The surface this nanobody covers, on a DUF2147 domain-containing protein from Flavobacteriaceae, consists of tyrosine-rich strands bordered by loops with charged and polar side chains. All structures and outcomes here are computed, and none has been measured.

Target sequence: MKQLLLTFLCLITLISCAQNNDEIVGTWTVKNQYYEAEYEVVEYKGKFFGKIHYYNDGKNEYKGNNEKKDYFLTDVEKKGKKYINGKMYLPGGSYYEVIFTLKNKDKLEALMTVEGQPYKETWKRKKKK

Starting nanobody: QVQLVQSGGGLVQAGGSLRLSCAASVRISDFGSVGWYRQAPGKQRELVADITVYGKTDYADSGKGRFTISRDNAKNTVYLQMNRLKPEDTAVYYCHARYWGSPGLEAWGQGTQVTVSS

Modelled complex:
Amino acid sequence: MKQLLLTFLCLITLISCAQNNDEIVGTWTVKNQYYEAEYEVVEYKGKFFGKIHYYNDGKNEYKGNNEKKDYFLTDVEKKGKKYINGKMYLPGGSYYEVIFTLKNKDKLEALMTVEGQPYKETWKRKKKK
Amino acid sequence: QVQLVQSGGGLVQAGGSLRLSCAASVRISDFGSVGWYRQAPGKQRELVADITVYGKTDYADSGKGRFTISRDNAKNTVYLQMNRLKPEDTAVYYCHARYWGSPGLEAWGQGTQVTVSS
């Protein structure tokens, strides 16, 4: 009876440890003809938020502070295979609505609505080396 | 669509001053940069000055020391103060704005003529 309970507790702990990361969580890079950036997506209270690690568009260069909770991306919710209801903030406080689709483990498509028009952008998972 | 509406150009004698204004239809603080380009007849459009969302300014050598860019976020307006104007400053001046990050959109004003006579 005691050894069966201990075996069960170990299985529960292993399952709990394996459950901590949604696939959208992690560090993502963007590089196109307009700018390059590195974003970090985190989970907080069942929603997803994004921080800027780095941004450079040739005129602005910004390096984020990991100790601050200032998120440029907020309130993303997982719904099936999509991540909906995201707000992607601009420096002045306006935001785009954004929907993410995880195309594979390394490729995240952002669909942004800017003044009523759709724009797509690909975020690539930062490779660990 | 973002609209940039310019004002303040015209004819001025050499040594005079002009102030160009550019009003935006959206929050100007949402752009990564706002600024001014100019194009003289037969020449390519060139940067005059810009200002980033965080306040960093960049001036072309031709206007450095004579031109000052500033912005008023409450009025959604960017200004170019041009002092000690020279005949070679004669051009059409264009307001320009570029969004922060994605999707890399930019907008141009309609252009305003500045003519500097000797």

Numbering is sequential along each chain rather than by an antibody scheme. The binder's CDR1 lies against the target loop around Gly92, CDR2 meets target Lys59 and Asn60, and CDR3 reaches across the strands. Each candidate changes the working design, the best so far, and is compared with it.

The first candidate, Arg27→Asn/Arg98→Lys/Trp100→Phe/Gly104→Glu, greatly reduces predicted binding. Binder Arg27 in CDR1 and Arg98 in CDR3 ordinarily hydrogen-bond to the target's backbone, while Trp100 rests against target Tyr55, Asn60 and Pro91. Smaller replacements may fall short of these partners, but the variant cannot be placed reliably and no single change can be blamed.

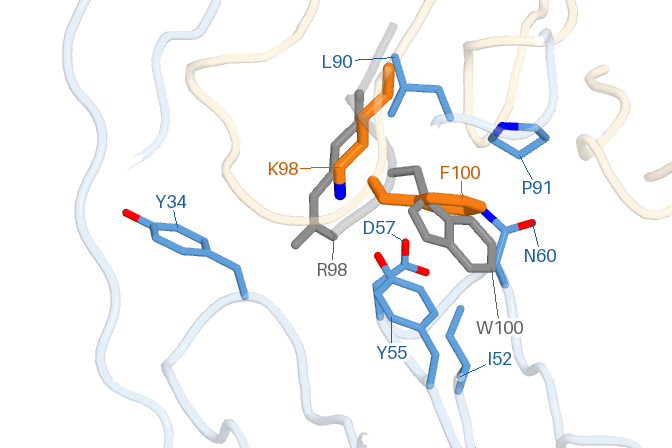
Trp100→Phe and Arg98→Lys near target Tyr34, Tyr55, Asp57 and Pro91, with old side chains gray, new ones orange and target residues blue. Throughout, dashed lines are the polar contacts of just the one model drawn; only those that persist from model to model count as bonds in the text.

With Gly32→Val/Ser102→Trp, the modelled interface deteriorates. In CDR1, valine touches target Asn60 where glycine made a backbone hydrogen bond. In CDR3, tryptophan reaches target Tyr119 and Lys120 but gives up serine's hydrogen bonds to target Tyr96 and Glu121. The added bulk apparently does not repay the lost polar contacts.

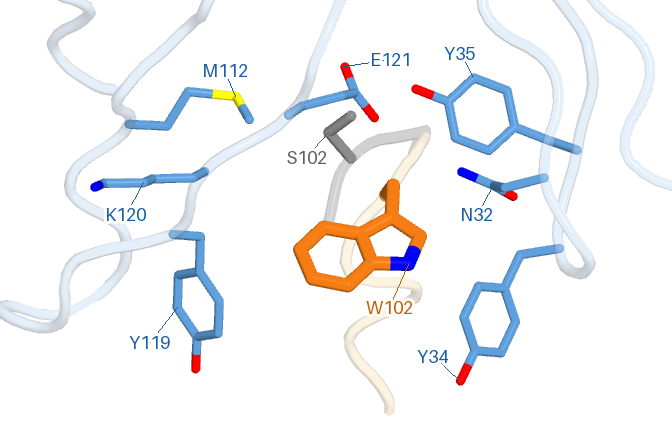
Ser102→Trp among target Tyr35, Tyr119, Lys120 and Glu121.

Arg27→Thr/Gly32→Arg/Tyr54→Asn/Ser102→Asp is computed to be strongly unfavorable. No dependable binding geometry emerges. Binder Ser102 hydrogen-bonds to target Glu121, so an aspartate there could bring like charges together, though the other changes may matter as much.

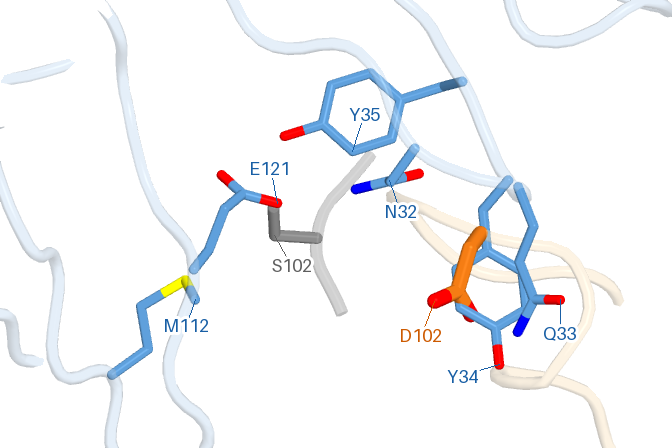
Ser102→Asp, laid onto the earlier design's pose, near target Tyr35, Met112 and Glu121.

For Ser33→Ala/Thr52→Val, the predicted effect is strongly negative. Binder Ser33 in CDR1 only grazes target Lys59, and Thr52 in CDR2 lies against target Lys59 and Asn60. Both changes remove a hydroxyl beside a polar loop, but the new arrangement is uncertain and the old contacts do not explain so large a loss.

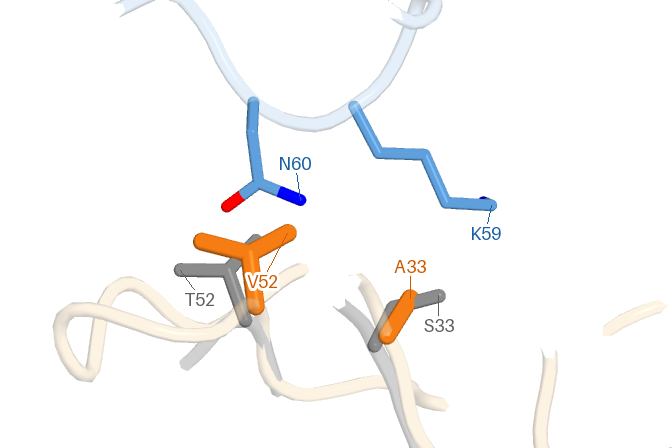
Thr52→Val and Ser33→Ala, laid onto the earlier design's pose, beside target Lys59 and Asn60.

Arg98→Asn/Gly101→Ile is inferior by the score, and its position on the target is unresolved. Asparagine may be too short for arginine's hydrogen bonds to the backbone of target Tyr34 and Asp57. Binder Gly101 bonds to target Tyr55 through its own backbone, a close approach that a branched side chain could obstruct.

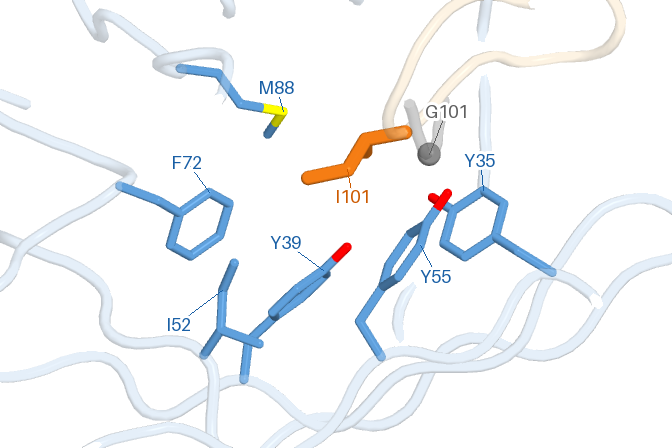
Gly101→Ile near target Tyr35, Ile52, Tyr55 and Met88.

Leu105→Ala reduces predicted binding. This CDR3 leucine covers target Val114 and Tyr119, whereas alanine keeps no lasting contact, and binder Asp30 and Thr52 also lose contacts. In this setting, the hydrophobic patch seems to need the longer side chain.

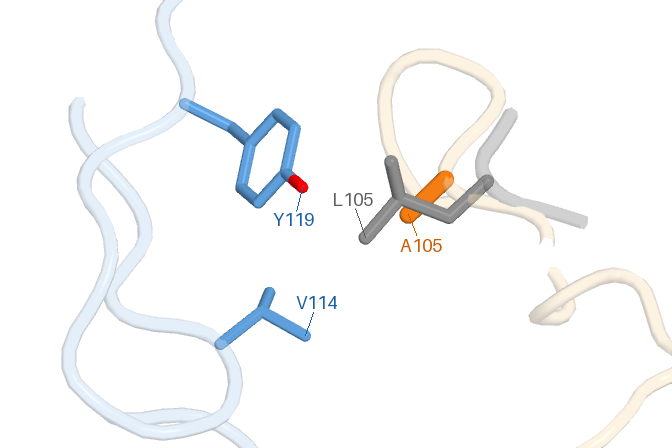
Leu105→Ala beside target Val114 and Tyr119.

Under Asp30→Tyr/Gly32→Ala/Tyr54→Gln/Tyr99→Ser, the modelled interface deteriorates sharply, leaving no trustworthy placement. Binder Asp30 in CDR1 hydrogen-bonds to target Gly92, Gly93 and Ser94, and Tyr99 in CDR3 to target Glu115. A bulky ring at the former and a short serine at the latter could disrupt both attachments.

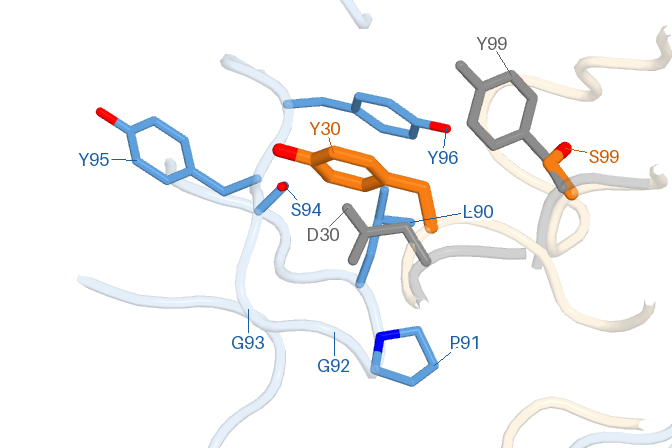
Asp30→Tyr and Tyr99→Ser, laid onto the earlier design's pose, by the target stretch from Leu90 to Tyr96.

Asp30→Gly/Thr52→Lys/Ser102→Gly/Pro103→Phe is far inferior by the score. It removes the hydrogen-bonding side chains of binder Asp30 and Ser102, puts a positive charge near target Lys59, and replaces a proline nestled against target Tyr96, Val114 and Tyr119. Any of these might contribute, since the complex is too uncertain to interpret.

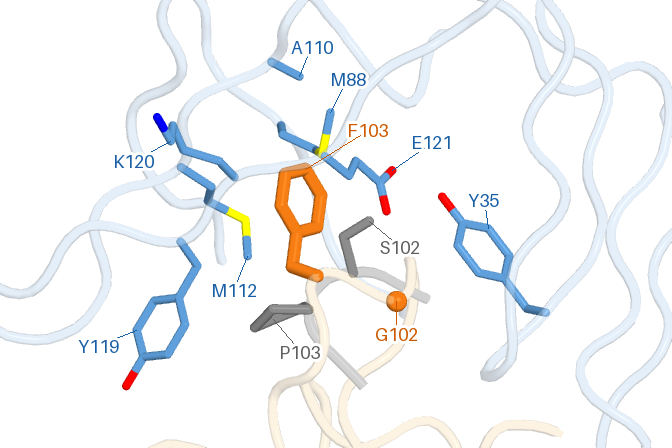
Pro103→Phe and Ser102→Gly near target Tyr35, Met112, Tyr119 and Glu121.

With Gly32→Ser/Ser33→Tyr/Pro103→Ala/Leu105→Ala, predicted binding is improved, and this becomes the working design. Binder Ser32 keeps the backbone bond to target Asn60 and adds side-chain hydrogen bonds to target Asp57 and Asn60, while Tyr33 lies against target Lys59. Binder Ala103 bonds to target Glu121 through its backbone, which, unlike proline's, can donate a hydrogen bond. Some CDR1 contacts with target Gly92 are lost.

Notice that binder Ala105, unfavorable alone, now reaches target Val114 and Tyr119. The loop has probably resettled, although the credit belongs to the whole set.

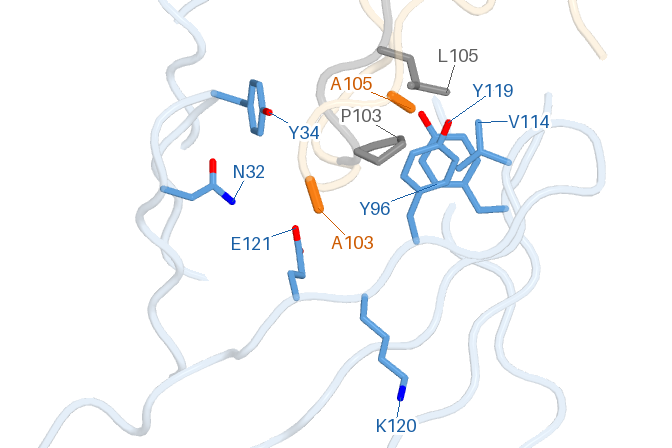
Pro103→Ala and Leu105→Ala near target Val114, Tyr119 and Glu121.

The predicted effect of Tyr33→Val/Arg98→Gly/Tyr99→Glu/Gly104→Thr is strongly negative, with no settled docking. Binder Tyr99 now lies across target Tyr96, Val114 and Glu115, so glutamate would exchange an aromatic surface for possible repulsion. Shrinking binder Tyr33 and Arg98 may also uncover target Lys59 and Tyr34.

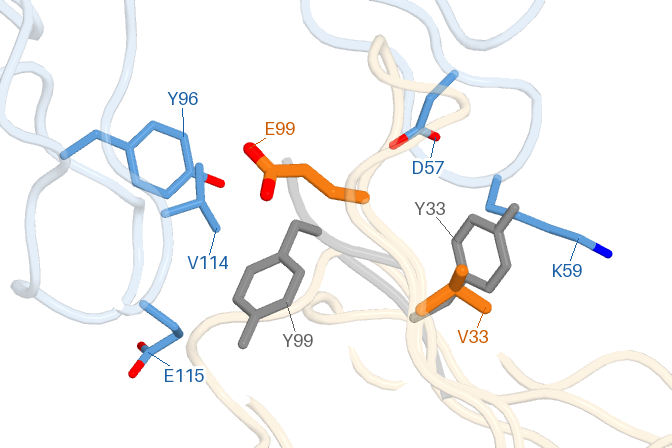
Tyr99→Glu and Tyr33→Val, laid onto the earlier design's pose, near target Lys59, Tyr96, Val114 and Glu115.

Arg98→Ile is computed to be very unfavorable. Arginine leans on target Tyr34, but isoleucine finds no steady partner, and binder Trp100 loses its contact with target Leu90 and its backbone bond to target Tyr96. Small gains around target Pro91 and Gly92 do not compensate. Arginine may therefore help position the rest of CDR3.

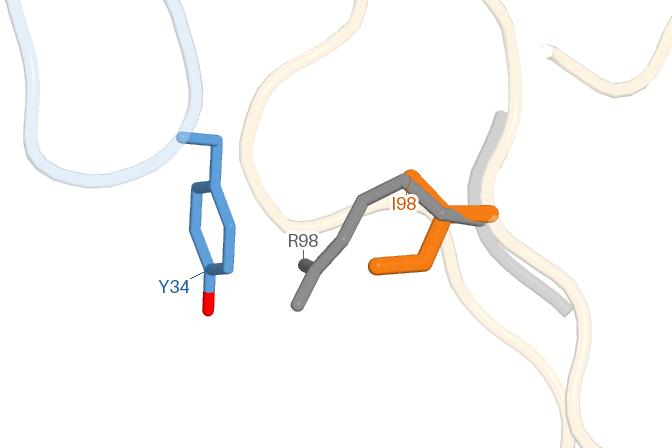
Arg98→Ile beside target Tyr34.

Predicted binding is greatly reduced by Ser32→His/Arg98→Ser/Gly101→Tyr/Ser102→Thr. The variant has no reliable placement. Binder Ser32's hydrogen bonds and Arg98's contact with target Tyr34 are both at risk, and a ring replacing Gly101 could crowd the approach to target Tyr55.

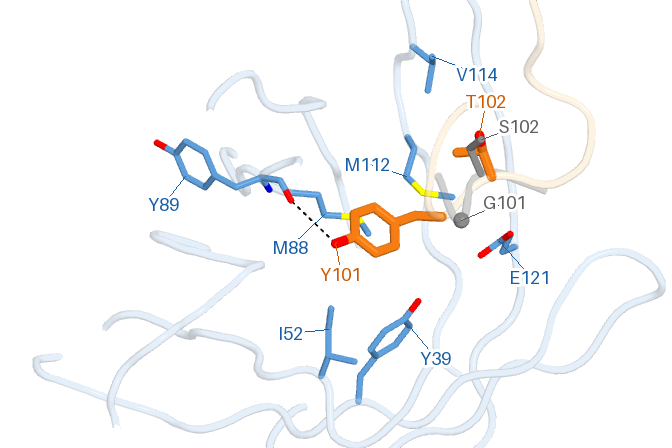
Gly101→Tyr and Ser102→Thr near target Tyr39, Ile52, Met88 and Met112.

Val53→Thr is superior by the score and is carried forward. This CDR2 position has no steady target contact in either the working design or the variant, so contacts do not explain the gain. A polar group may simply suit an exposed site.

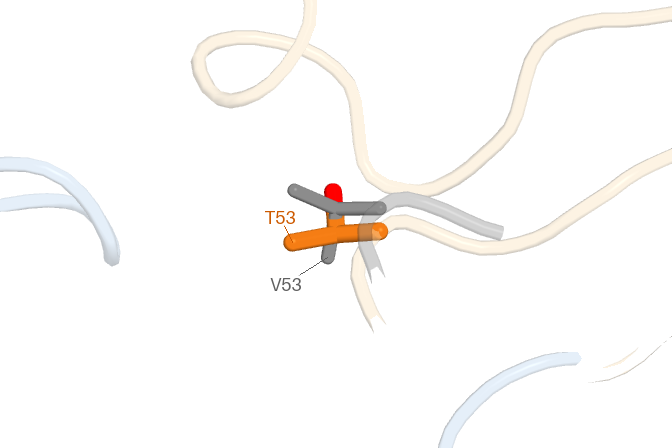
Val53→Thr, with no target residue close enough to be drawn.

With Asp58→Tyr/Ser102→Ala, the modelled interface improves, and both changes join the working design. Binder Ser102 by now only brushes its neighbors, whereas alanine sits against target Tyr96 and Met112, a plausible home for a methyl group. In CDR2, Tyr58 gives up aspartate's salt bridge to target Lys59 and scarcely reaches that residue. Binder Gln1, Val26 and Ala103 gain contacts with target Gln117, Glu115 and Tyr34, respectively. Neither change is tested alone.

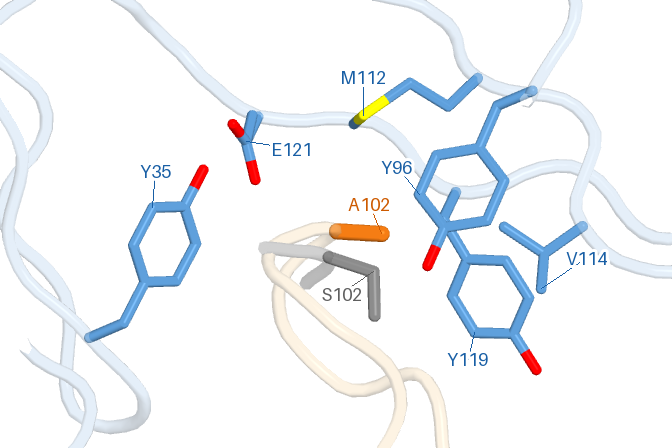
Ser102→Ala near target Tyr35, Tyr96 and Met112.

Asp50→Glu/Tyr54→Trp/Ala102→Gly/Gly104→Lys has a large negative predicted effect. Binder Glu50 preserves the salt bridge to target Lys59, Trp54 gains contact with target Asn60 and Pro91, and Lys104 meets target Tyr34. However, Gly102 loses alanine's fit against target Tyr96 and Met112, and the contacts of binder Gln1 and Val26 disappear. These losses may outweigh the gains.

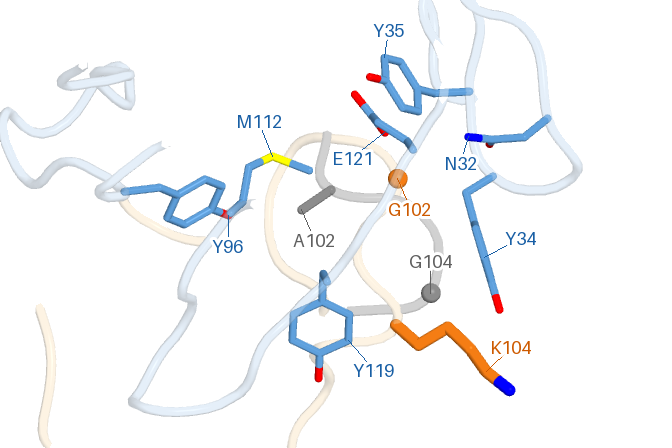
Ala102→Gly and Gly104→Lys near target Tyr34, Tyr96 and Met112.

Arg98→His is computed to be unfavorable. Histidine still touches target Tyr34, but binder Ala103 loses its backbone bond to target Glu121. As with isoleucine, contacts elsewhere in CDR3 suffer, suggesting that arginine's length or charge supports the loop.

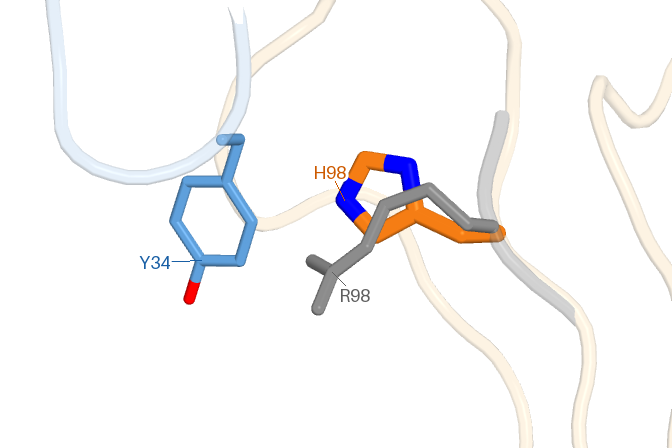
Arg98→His beside target Tyr34.

With Val26→Ile/Tyr33→Lys/Gly104→Leu/Ala105→Val, predicted binding is sharply reduced, and the pose is uncertain. Lysine replaces the ring against target Lys59 with a like charge. The other changes add bulk near target Glu115, Tyr34, Val114 and Tyr119, where room may be limited.

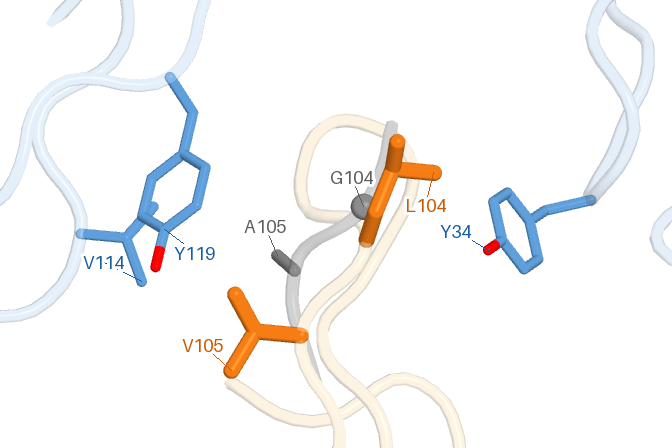
Gly104→Leu and Ala105→Val near target Tyr34, Val114 and Tyr119.

The best design overall carries Gly32→Ser/Ser33→Tyr/Val53→Thr/Asp58→Tyr/Ser102→Ala/Pro103→Ala/Leu105→Ala. It is far superior to the start by the score, and its interface is predicted with confidence.

Final nanobody: QVQLVQSGGGLVQAGGSLRLSCAASVRISDFSYVGWYRQAPGKQRELVADITTYGKTYYADSGKGRFTISRDNAKNTVYLQMNRLKPEDTAVYYCHARYWGAAGAEAWGQGTQVTVSS

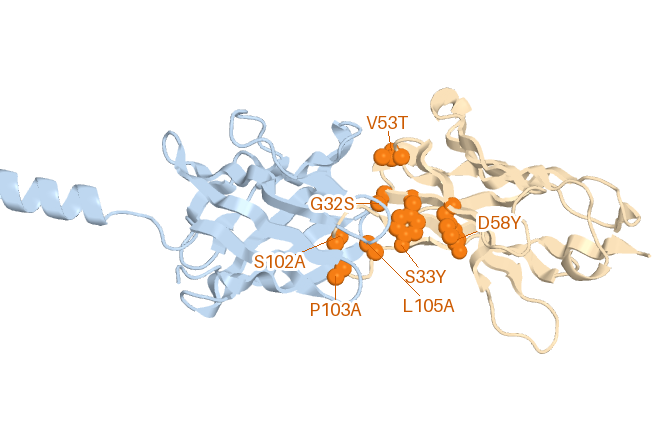
The whole final complex, with the target pale blue, the binder pale orange and side chains that differ from the start as orange spheres.

The predictions favor a CDR3 that pairs large side chains with a compact stretch. Binder Arg98, the position best supported by single changes, meets target Tyr34. Aromatic Tyr99 covers target Val114 and Glu115, and Trp100 spans target Tyr55, Asn60, Leu90 and Pro91. Binder Gly101 and Ala103 offer backbone hydrogen bonds to target Tyr55 and Glu121, while Ala102 fits against target Tyr96 and Met112. Binder position 105 needs a hydrophobic group that reaches target Val114 and Tyr119: leucine in the starting loop, with alanine sufficing in the revised one.

At the target's loops, the models favor small polar partners: binder Asp30 for target Ser94, and Ser32 for target Asp57 and Asn60. Target Lys59 is held by binder Asp50's charge, Tyr33's ring and Thr52. Away from direct contact, threonine is preferred to valine at binder position 53.

The predictions argue against replacing binder Arg98. They also caution against bulk at binder positions 101 to 104 and like charges facing target Lys59, Glu115 or Glu121, though that evidence comes only from combined changes, and the final design tolerates binder Asp30 near target Glu115.